# A minibinder at a strand and helix of a GxxExxY protein

A phenylalanine marked the site, standing on a strand near the target's C-terminus, beside a helix and between an arginine and a pair of glutamates. The target was a GxxExxY protein from Planctomycetota, and the binder was a 64-residue miniprotein. Every structure and binding effect described here came from computational prediction, and none was measured.

Target sequence: MISIHAPWTEVEPLVDQALKELRSDVLLFQLHANERSITHRLALYLEQPFLGWNVDCEYSRIGEDPSVYKKLVLPEDDRLTHFDADGSRVYPDIVIHNRGHSTPNDNLLVIEVKTTWSQVSDQQDFRKLSAFIGVYPVDQLLQYRFGLFLRFGEDAAVISRRLFENEARK

Starting binder: SPPNIPAVRDSDGNVWASAQELINAARKKGDPELAAELIRMRRAQGNIVGMPQAQFDAIMERFA

Predicted structure:
């Protein structure tokens, strides 16, 4: 079981193991599948290398209370996701965490996935990851140890990756 | 020592921080030129701004 305190140099090989297995699904990328389909397959392959952690897609809950959501309470012009009266619900593509818990020690990795056939700018994903790592202390304990941005091409190769890490937690 | 502004570093050499926290710090320091620069950043990028590490370090030096 990988530790919450492990350096990225120990975590990255586990991600790379999942990325290697994802290449067996190259047809999905060649067909320009929806990012959710790619995210689902990646999350499937992350389960074994991150044994002892929960791997969840589009997870919006905090703790065990089903009425508590991950939200960014922002001025209206700065909202990052779909909005409601109390703030915007936030749906990270993939989280590796301890489901039902909400301390910083329970949140290991958040991943955002993009493809080269998407028309959407990466900047929103970068801001979203920064918020999850702790740039934006939105009443919530959205403090993941690491954030990872992955952009995939049609051959299932990672075209670009960008790691986000909180300076205070180095 | 610089103020305690939460910051996230990315592997491309950028630092991400709350624009409003940076603006507030500039105003508290009495640095209206820096505050105006940070407001322009917020207008361009939103409430979470990314900048090269050297630029972030220079801003933090002005708070020291």
């Amino acid at each position: 079981m990988i530790s919450i305190h492990a350096p990225w140099t120990e975590v990255e090989p586990l991600v790379d193991q999942a990325l290697k297995e994802l290449r067996s699904d190259v047809l999905l990328f060649q067909l320009h599948a929806n990012e959710r389909s790619i995210t689902h397959r990646l999350a499937l392959y992350l389960e074994q290398p991150f044994l002892g952690w929960n791997v969840d897609c589009e997870y919006s809950r905090i703790g065990e209370d089903p009425s508590v959501y991950k939200k960014l309470v922002l001025p209206e012009d700065d909202r990052l996701t779909h909005f409601d009266a109390d703030g915007s619900r936030v749906y990270p593509d993939i989280v590796i965490h301890n489901r039902g818990h909400s301390t910083p020690n329970d949140n290991l990795l958040v991943i955002e996935v993009k493809t080269t056939w998407s028309q959407v700018s990466d900047q929103q994903d970068f801001r979203k990851l920064s918020a999850f790592i702790g740039v934006y202390p939105v009443d919530q304990l959205l403090q993941y140890r690491f954030g990872l941005f992955l952009r995939f091409g049609e051959d299932a190769a990672v075209i670009s990756r960008r790691l986000f890490e909180n300076e205070a937690r180095k | 020592s610089p103020p305690n502004i939460p910051a996230v570093r990315d592997s491309d050499g950028n630092v991400w921080a709350s624009a409003q926290e940076l603006i507030n710090a500039a105003r508290k320091k009495g640095d209206p030129e820096l505050a105006a620069e940070l407001i322009r950043m917020r207008r361009a990028q939103g409430n979470i701004v990314g900048m090269p590490q050297a630029q972030f370090d220079a801003i933090m030096e002005r708070f020291a």

In the starting model, binder residues 7 to 11 ran alongside target residues 163 to 167, joined by backbone hydrogen bonds. The binder's V8 and W16 touched that phenylalanine, F164, while its I48 lay against the neighbouring helix. Each variant was made from, and compared with, the best design up to that point, called the parent. Changed positions always belong to the binder.

## V to F at position 8, R to Q at position 9

This variant's affinity was estimated to be far below the parent's, and it had no reliable placement on the target. On the binder's first strand, V8 had nestled among the target's S130, I133, V135 and F164, while R9 formed a salt bridge with E167. Phenylalanine may have crowded the pocket, and glutamine gave up the charge, but their effects could not be separated.

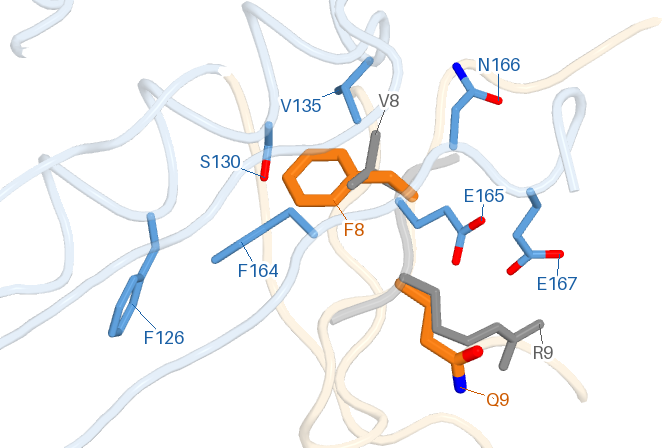
V to F at position 8 and R to Q at position 9, overlaid on the parent's pose near target V135, F164 and E167, with old side chains gray, new ones orange and target residues blue. Here and below, any dashes link polar atoms that lie close in one sampled model; the description keeps to bonds found in a majority of the models.

## I to G at position 48

The glycine form was predicted to grip less tightly. I48, on the third strand, had rested against the target's R127, A131 and V135. Glycine made a backbone hydrogen bond to target Y136, apparently too little to repay the lost nonpolar packing.

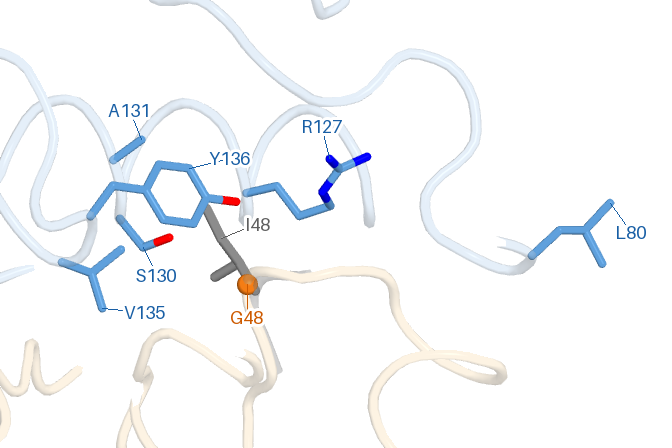
I to G at position 48, with target R127, A131, V135 and Y136.

## S to L at position 11, S to Q at position 18

Together these changes fell far short of the parent in predicted binding, leaving the docking uncertain. S11, in a loop, had hydrogen-bonded to the backbone of target L163, and S18, on the second strand, had touched target Y136. Either larger side chain might have been hard to accommodate, and leucine also lacked serine's hydroxyl.

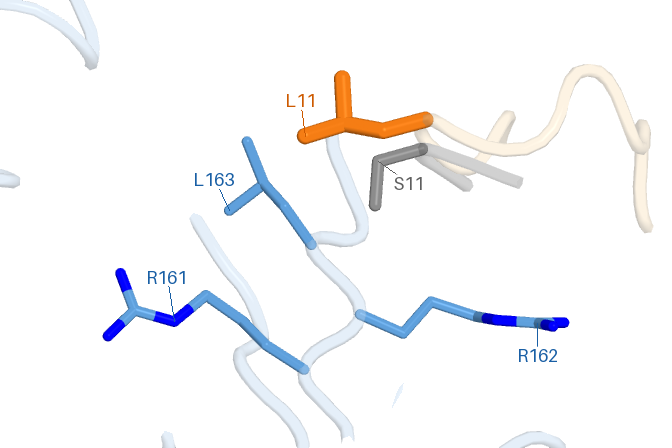
S to L at position 11, with target R161, R162 and L163.

## W to L at position 16, N to Y at position 47

With these changes, modelled binding was much worse, and no convincing complex emerged. From the second strand, W16 had spanned the target's F126, R127, S130 and F164, whereas the loop residue N47 only grazed L74 and Y136. Losing the broad indole ring was a plausible cause, although the added tyrosine could also have interfered.

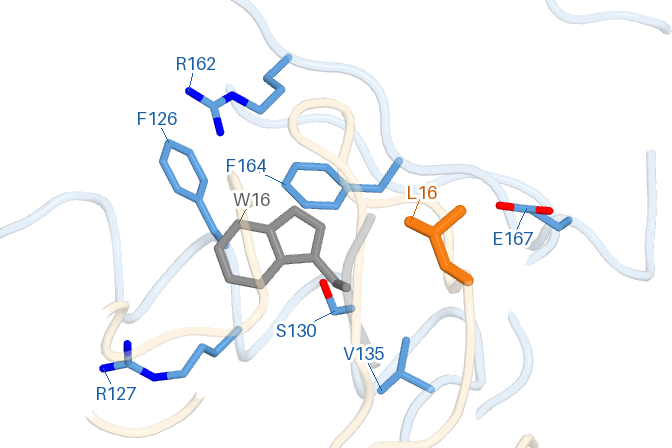
W to L at position 16, overlaid on the parent's pose, with target F126, R127, S130 and F164.

## N to S at position 47, I to L at position 48

Estimated affinity dropped far below the parent's, and the binder's position became unclear. Leucine kept isoleucine's size but moved its branch point, which may have spoiled the fit against target R127, A131 and V135. The serine next door might equally have unsettled the loop.

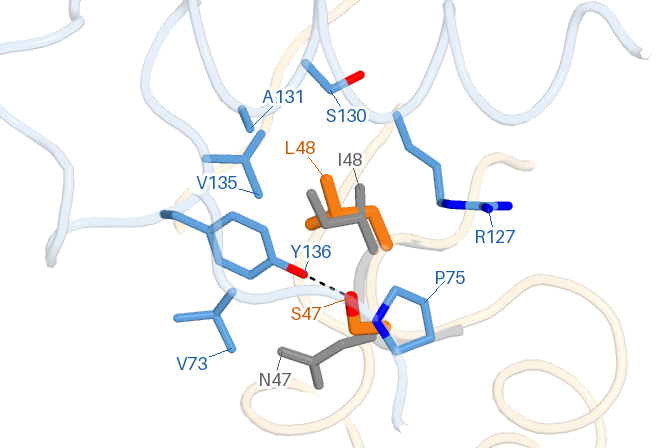
N to S at position 47 and I to L at position 48, with target P75, R127, A131 and V135.

## I to W at position 48

The tryptophan form was expected to hold the target far more weakly, and it found no dependable binding mode. The space beside target A131 and V135 was probably too small for an indole. Since glycine had also done worse, this position seemed to need a nonpolar group of moderate size.

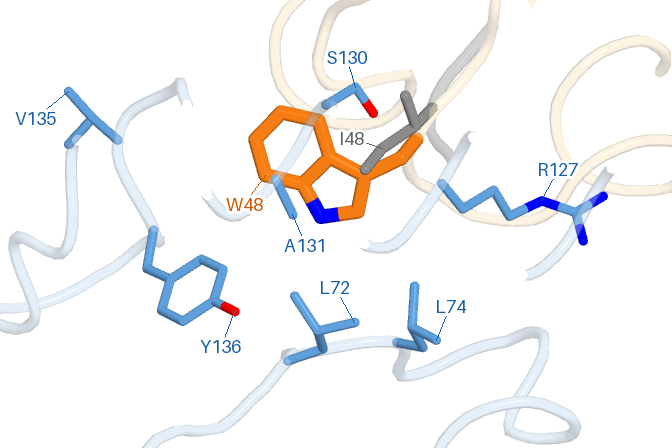
I to W at position 48, with target R127, A131, V135 and Y136.

## D to I at position 10

This change roughly matched the parent in predicted binding and was not kept. On the first strand, isoleucine preserved the packing against target R162 and F164 but gave up the salt bridge to R162. Nearby, the binder's R9 switched its salt bridge from E167 to E165, and its W16 lost touch with S130 and F164. The aspartate's charge appeared dispensable, perhaps because a branched nonpolar residue suited the strand.

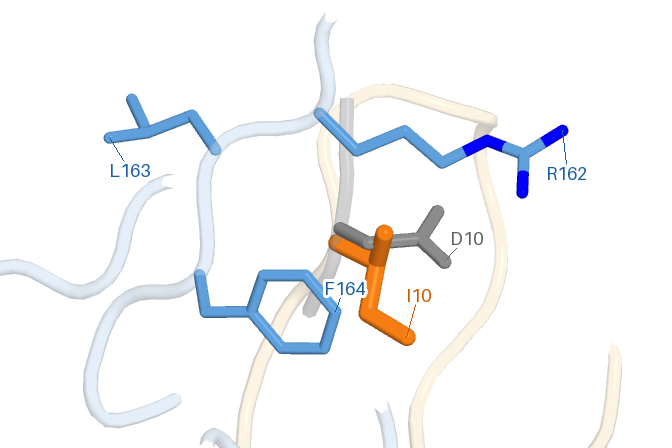
D to I at position 10, with target R162, L163 and F164.

## D to E at position 12, R to K at position 42

With this pair, computed binding was better, and the variant became the parent. In its loop, E12 still touched target R162 but lacked the aspartate's salt bridge. On the second helix, where R42 had made no lasting contact, K42 formed a salt bridge with target D77. The binder's N47 also reached P75, and its Q53 hydrogen-bonded to E167, though this brought its D57 near the same acid. The new contacts may have helped, but neither change was tested alone.

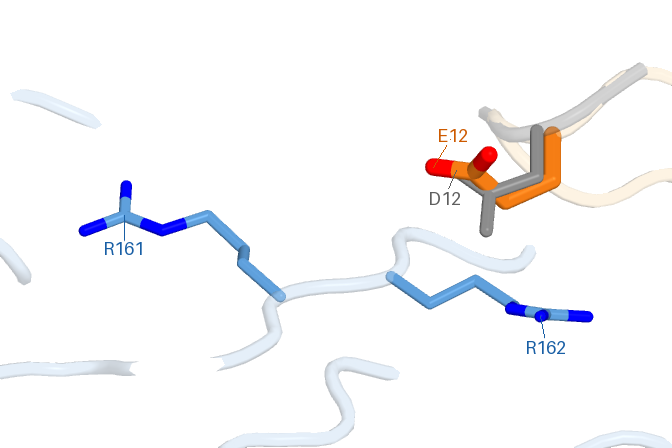
D to E at position 12, with target R161 and R162.

## Q to R at position 53

The arginine variant's affinity was estimated to exceed the parent's, and the change was carried forward. On the third helix, a hydrogen bond to target E167 became a salt bridge, and the binder's D57 no longer sat near that like charge. Its R9 also gained a hydrogen bond to the backbone of target N166. Positive charge seemed well suited to this acidic end of the site.

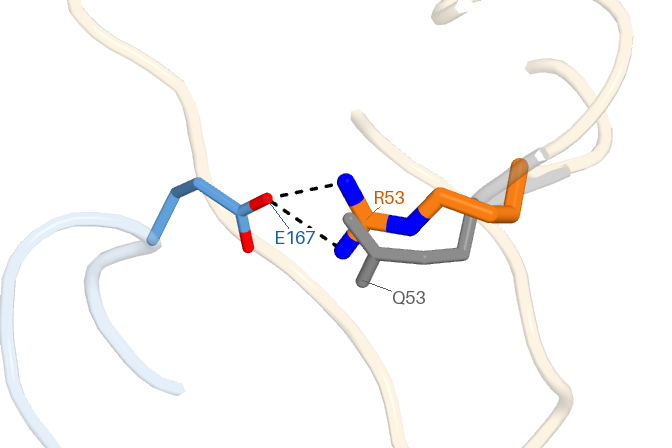
Q to R at position 53, with target E167.

## N to D at position 24, F to L at position 63

This form was predicted to grip about as tightly as the parent, which was retained. The positions lay on the first and third helices, and neither engaged the target consistently before or after. The binder's I48 lost contact with target A131 at no evident cost.

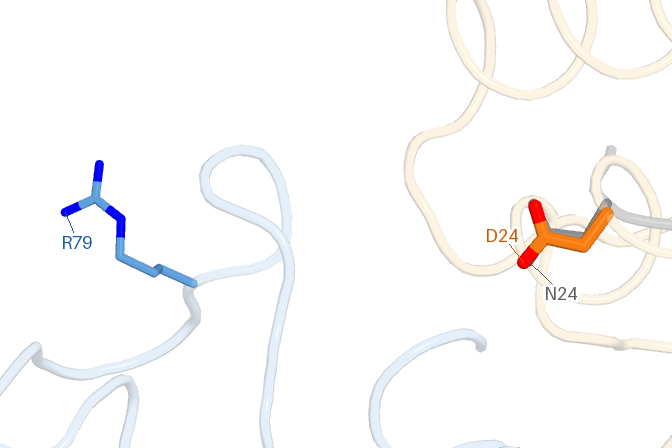
N to D at position 24, with target R79.

## R to K at position 9, E to L at position 21

The pair drew about level with the parent in modelled binding and was set aside. K9 kept the backbone pairing with target E165, but lost arginine's salt bridges to E165 and E167 and its hydrogen bonds to the backbone of N166, E167 and R169. On the first helix, L21 brushed target V135 and P137, which E21 had not. Either the arginine's network mattered less than its extent suggested, or the leucine compensated.

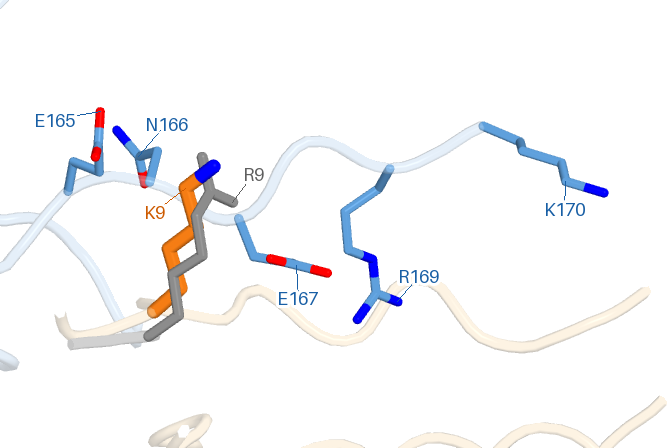
R to K at position 9, with target E165, N166, E167 and R169.

## E to I at position 21, K to A at position 28

With these changes, predicted binding improved, and both passed into the new parent. I21 settled against target P137, a nonpolar ring that the glutamate had left uncovered. Position 28, on the same helix, stayed clear of the target. The binder's V8 also gained contact with G134, and its N47 a hydrogen bond to D77. Isoleucine offered the more direct explanation, though alanine might have contributed by stabilizing the helix.

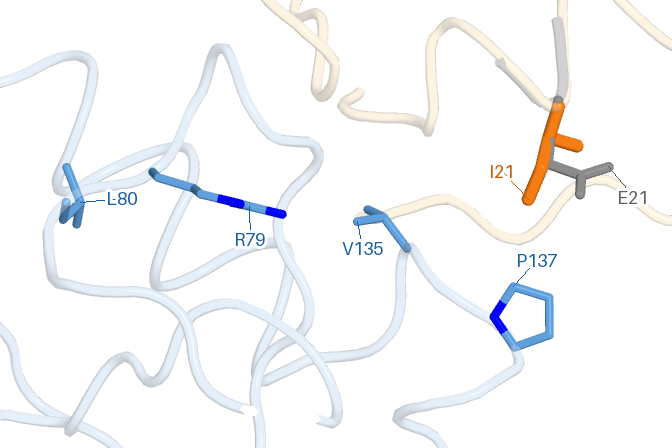
E to I at position 21, with target V135 and P137.

## V to L at position 8

The leucine variant's estimated affinity was far lower than the parent's, with no trustworthy arrangement of the complex. Valine had fitted among target S130, I133, G134, V135 and F164. Leucine was only one carbon larger, but reached farther and lacked the β-branch that favors strands. The result suggested a tight pocket, consistent with the earlier phenylalanine variant.

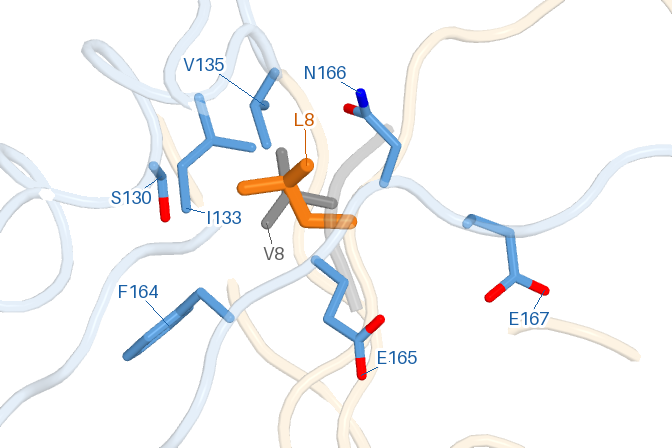
V to L at position 8, with target S130, I133, V135 and F164.

## E to D at position 12, V to I at position 49

This form was expected to hold on about as firmly as the parent and was not adopted. D12 restored the salt bridge to target R162, while position 49, on the third strand, made no persistent contact either way. Both acids seemed acceptable at position 12, hinting that the earlier gain owed more to K42.

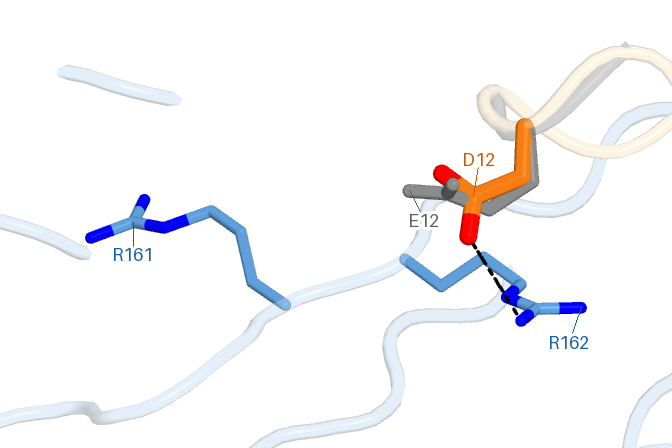
E to D at position 12, with target R161 and R162.

## A to L at position 7, N to H at position 47

These changes underperformed the parent in computed binding. In its loop, L7 kept alanine's packing and backbone hydrogen bond with target E167. N47 had by now come to touch target P75 and hydrogen-bond with D77 and D78, whereas histidine merely skimmed R79 and Y136. That loss was the likelier cause, although leucine could not be excluded.

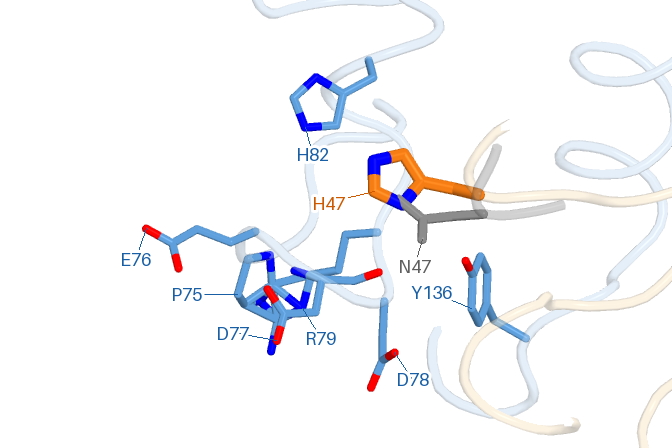
N to H at position 47, with target P75, D77, D78, R79 and Y136.

## D to Q at position 10, Q to K at position 45

With this pair, predicted binding was far worse, and the model could not place the binder with any assurance. D10 had formed a salt bridge with target R162, and the backbone of Q45, on the second helix, had hydrogen-bonded to R127. Since isoleucine had been tolerated at position 10, the missing salt bridge alone was a poor explanation. Lysine may have been repelled by R127, or glutamine may have packed poorly.

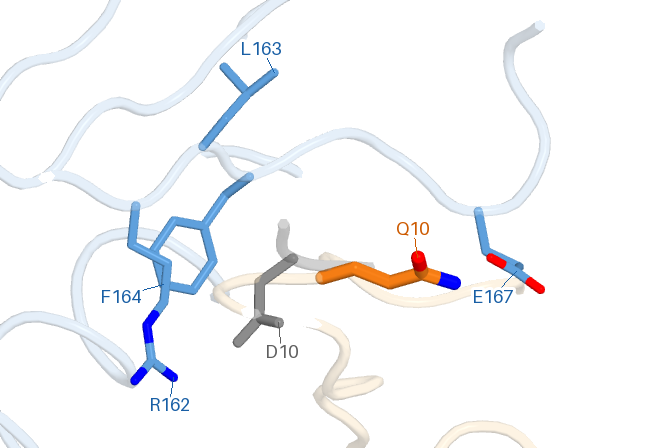
D to Q at position 10, overlaid on the parent's pose, with target R162 and F164.

## N to S at position 14

The serine variant's affinity was estimated to be lower than the parent's. Both side chains, on the second strand, made only glancing contact with target R162, so local contacts did not explain the result. Farther away, the binder's N47 lost its hydrogen bond to D77 and its I48 lost contact with A131, possibly reflecting a shift in seating.

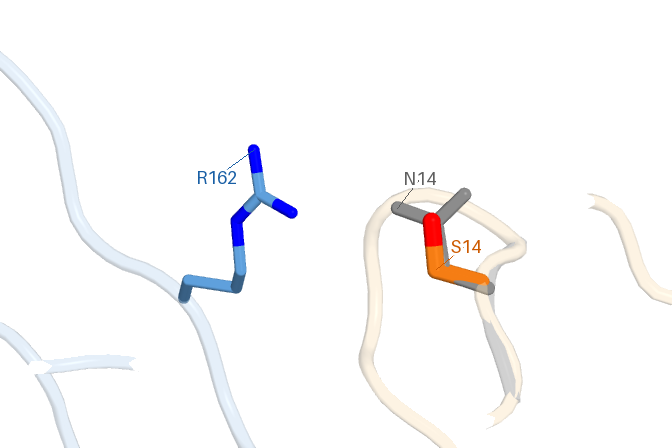
N to S at position 14, with target R162.

## S to E at position 11

The glutamate form was predicted to grip far less tightly. It kept the hydrogen bonds to target L163 and added packing against R162, but the binder's R9 moved near the like-charged K170, and its N47 lost the hydrogen bond to D77. These shifts hardly accounted for so large a drop. Together with the leucine variant, the result suggested that this loop preferred a small residue.

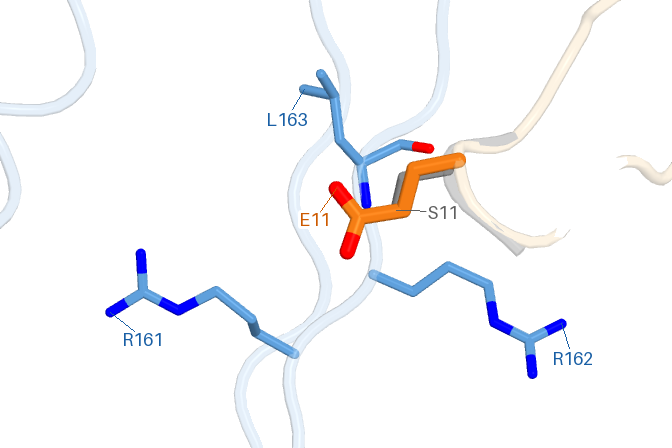
S to E at position 11, with target R161, R162 and L163.

## The resulting design

The best design carried D to E at position 12, E to I at position 21, K to A at position 28, R to K at position 42 and Q to R at position 53. It was predicted to bind far better than the starting binder, with a confidently modelled interface, although K42's salt bridge to target D77 was no longer among its contacts.

Final binder: SPPNIPAVRDSEGNVWASAQILINAARAKGDPELAAELIRMKRAQGNIVGMPRAQFDAIMERFA

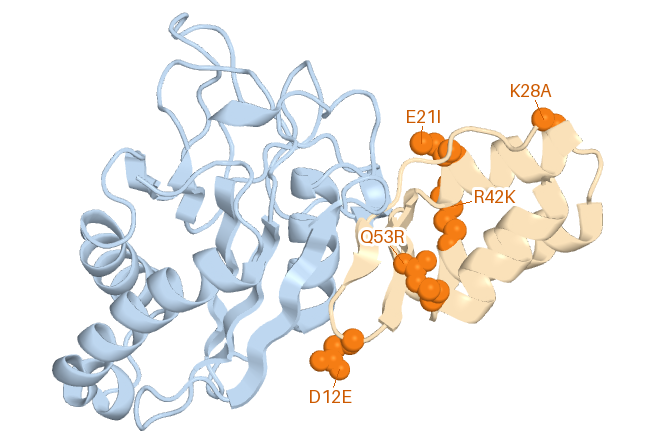
The whole final complex, with the target pale blue, the binder pale orange and side chains that differ from the start as orange spheres.

## What the target asked of a binder

The predictions favored a binder strand paired with target residues 163 to 167 and supported by closely fitted side chains. Single changes made the clearest case for compact, β-branched V8 beside target F164, mid-sized nonpolar I48 against A131 and V135, small S11 at L163, and N14 over serine. Paired changes gave weaker support to aromatic W16 across F126 and F164, and to polar N47 beside D77.

Predicted gains came at the rim: a positive charge at position 53 for target E167 and, less certainly, isoleucine at position 21 against P137 and lysine at position 42 near D77. The salt bridges from positions 9, 10 and 12 appeared negotiable. The models argued against larger side chains at positions 8 and 11, against either emptying or overfilling position 48, and, tentatively, against a positive charge at position 45 beside target R127.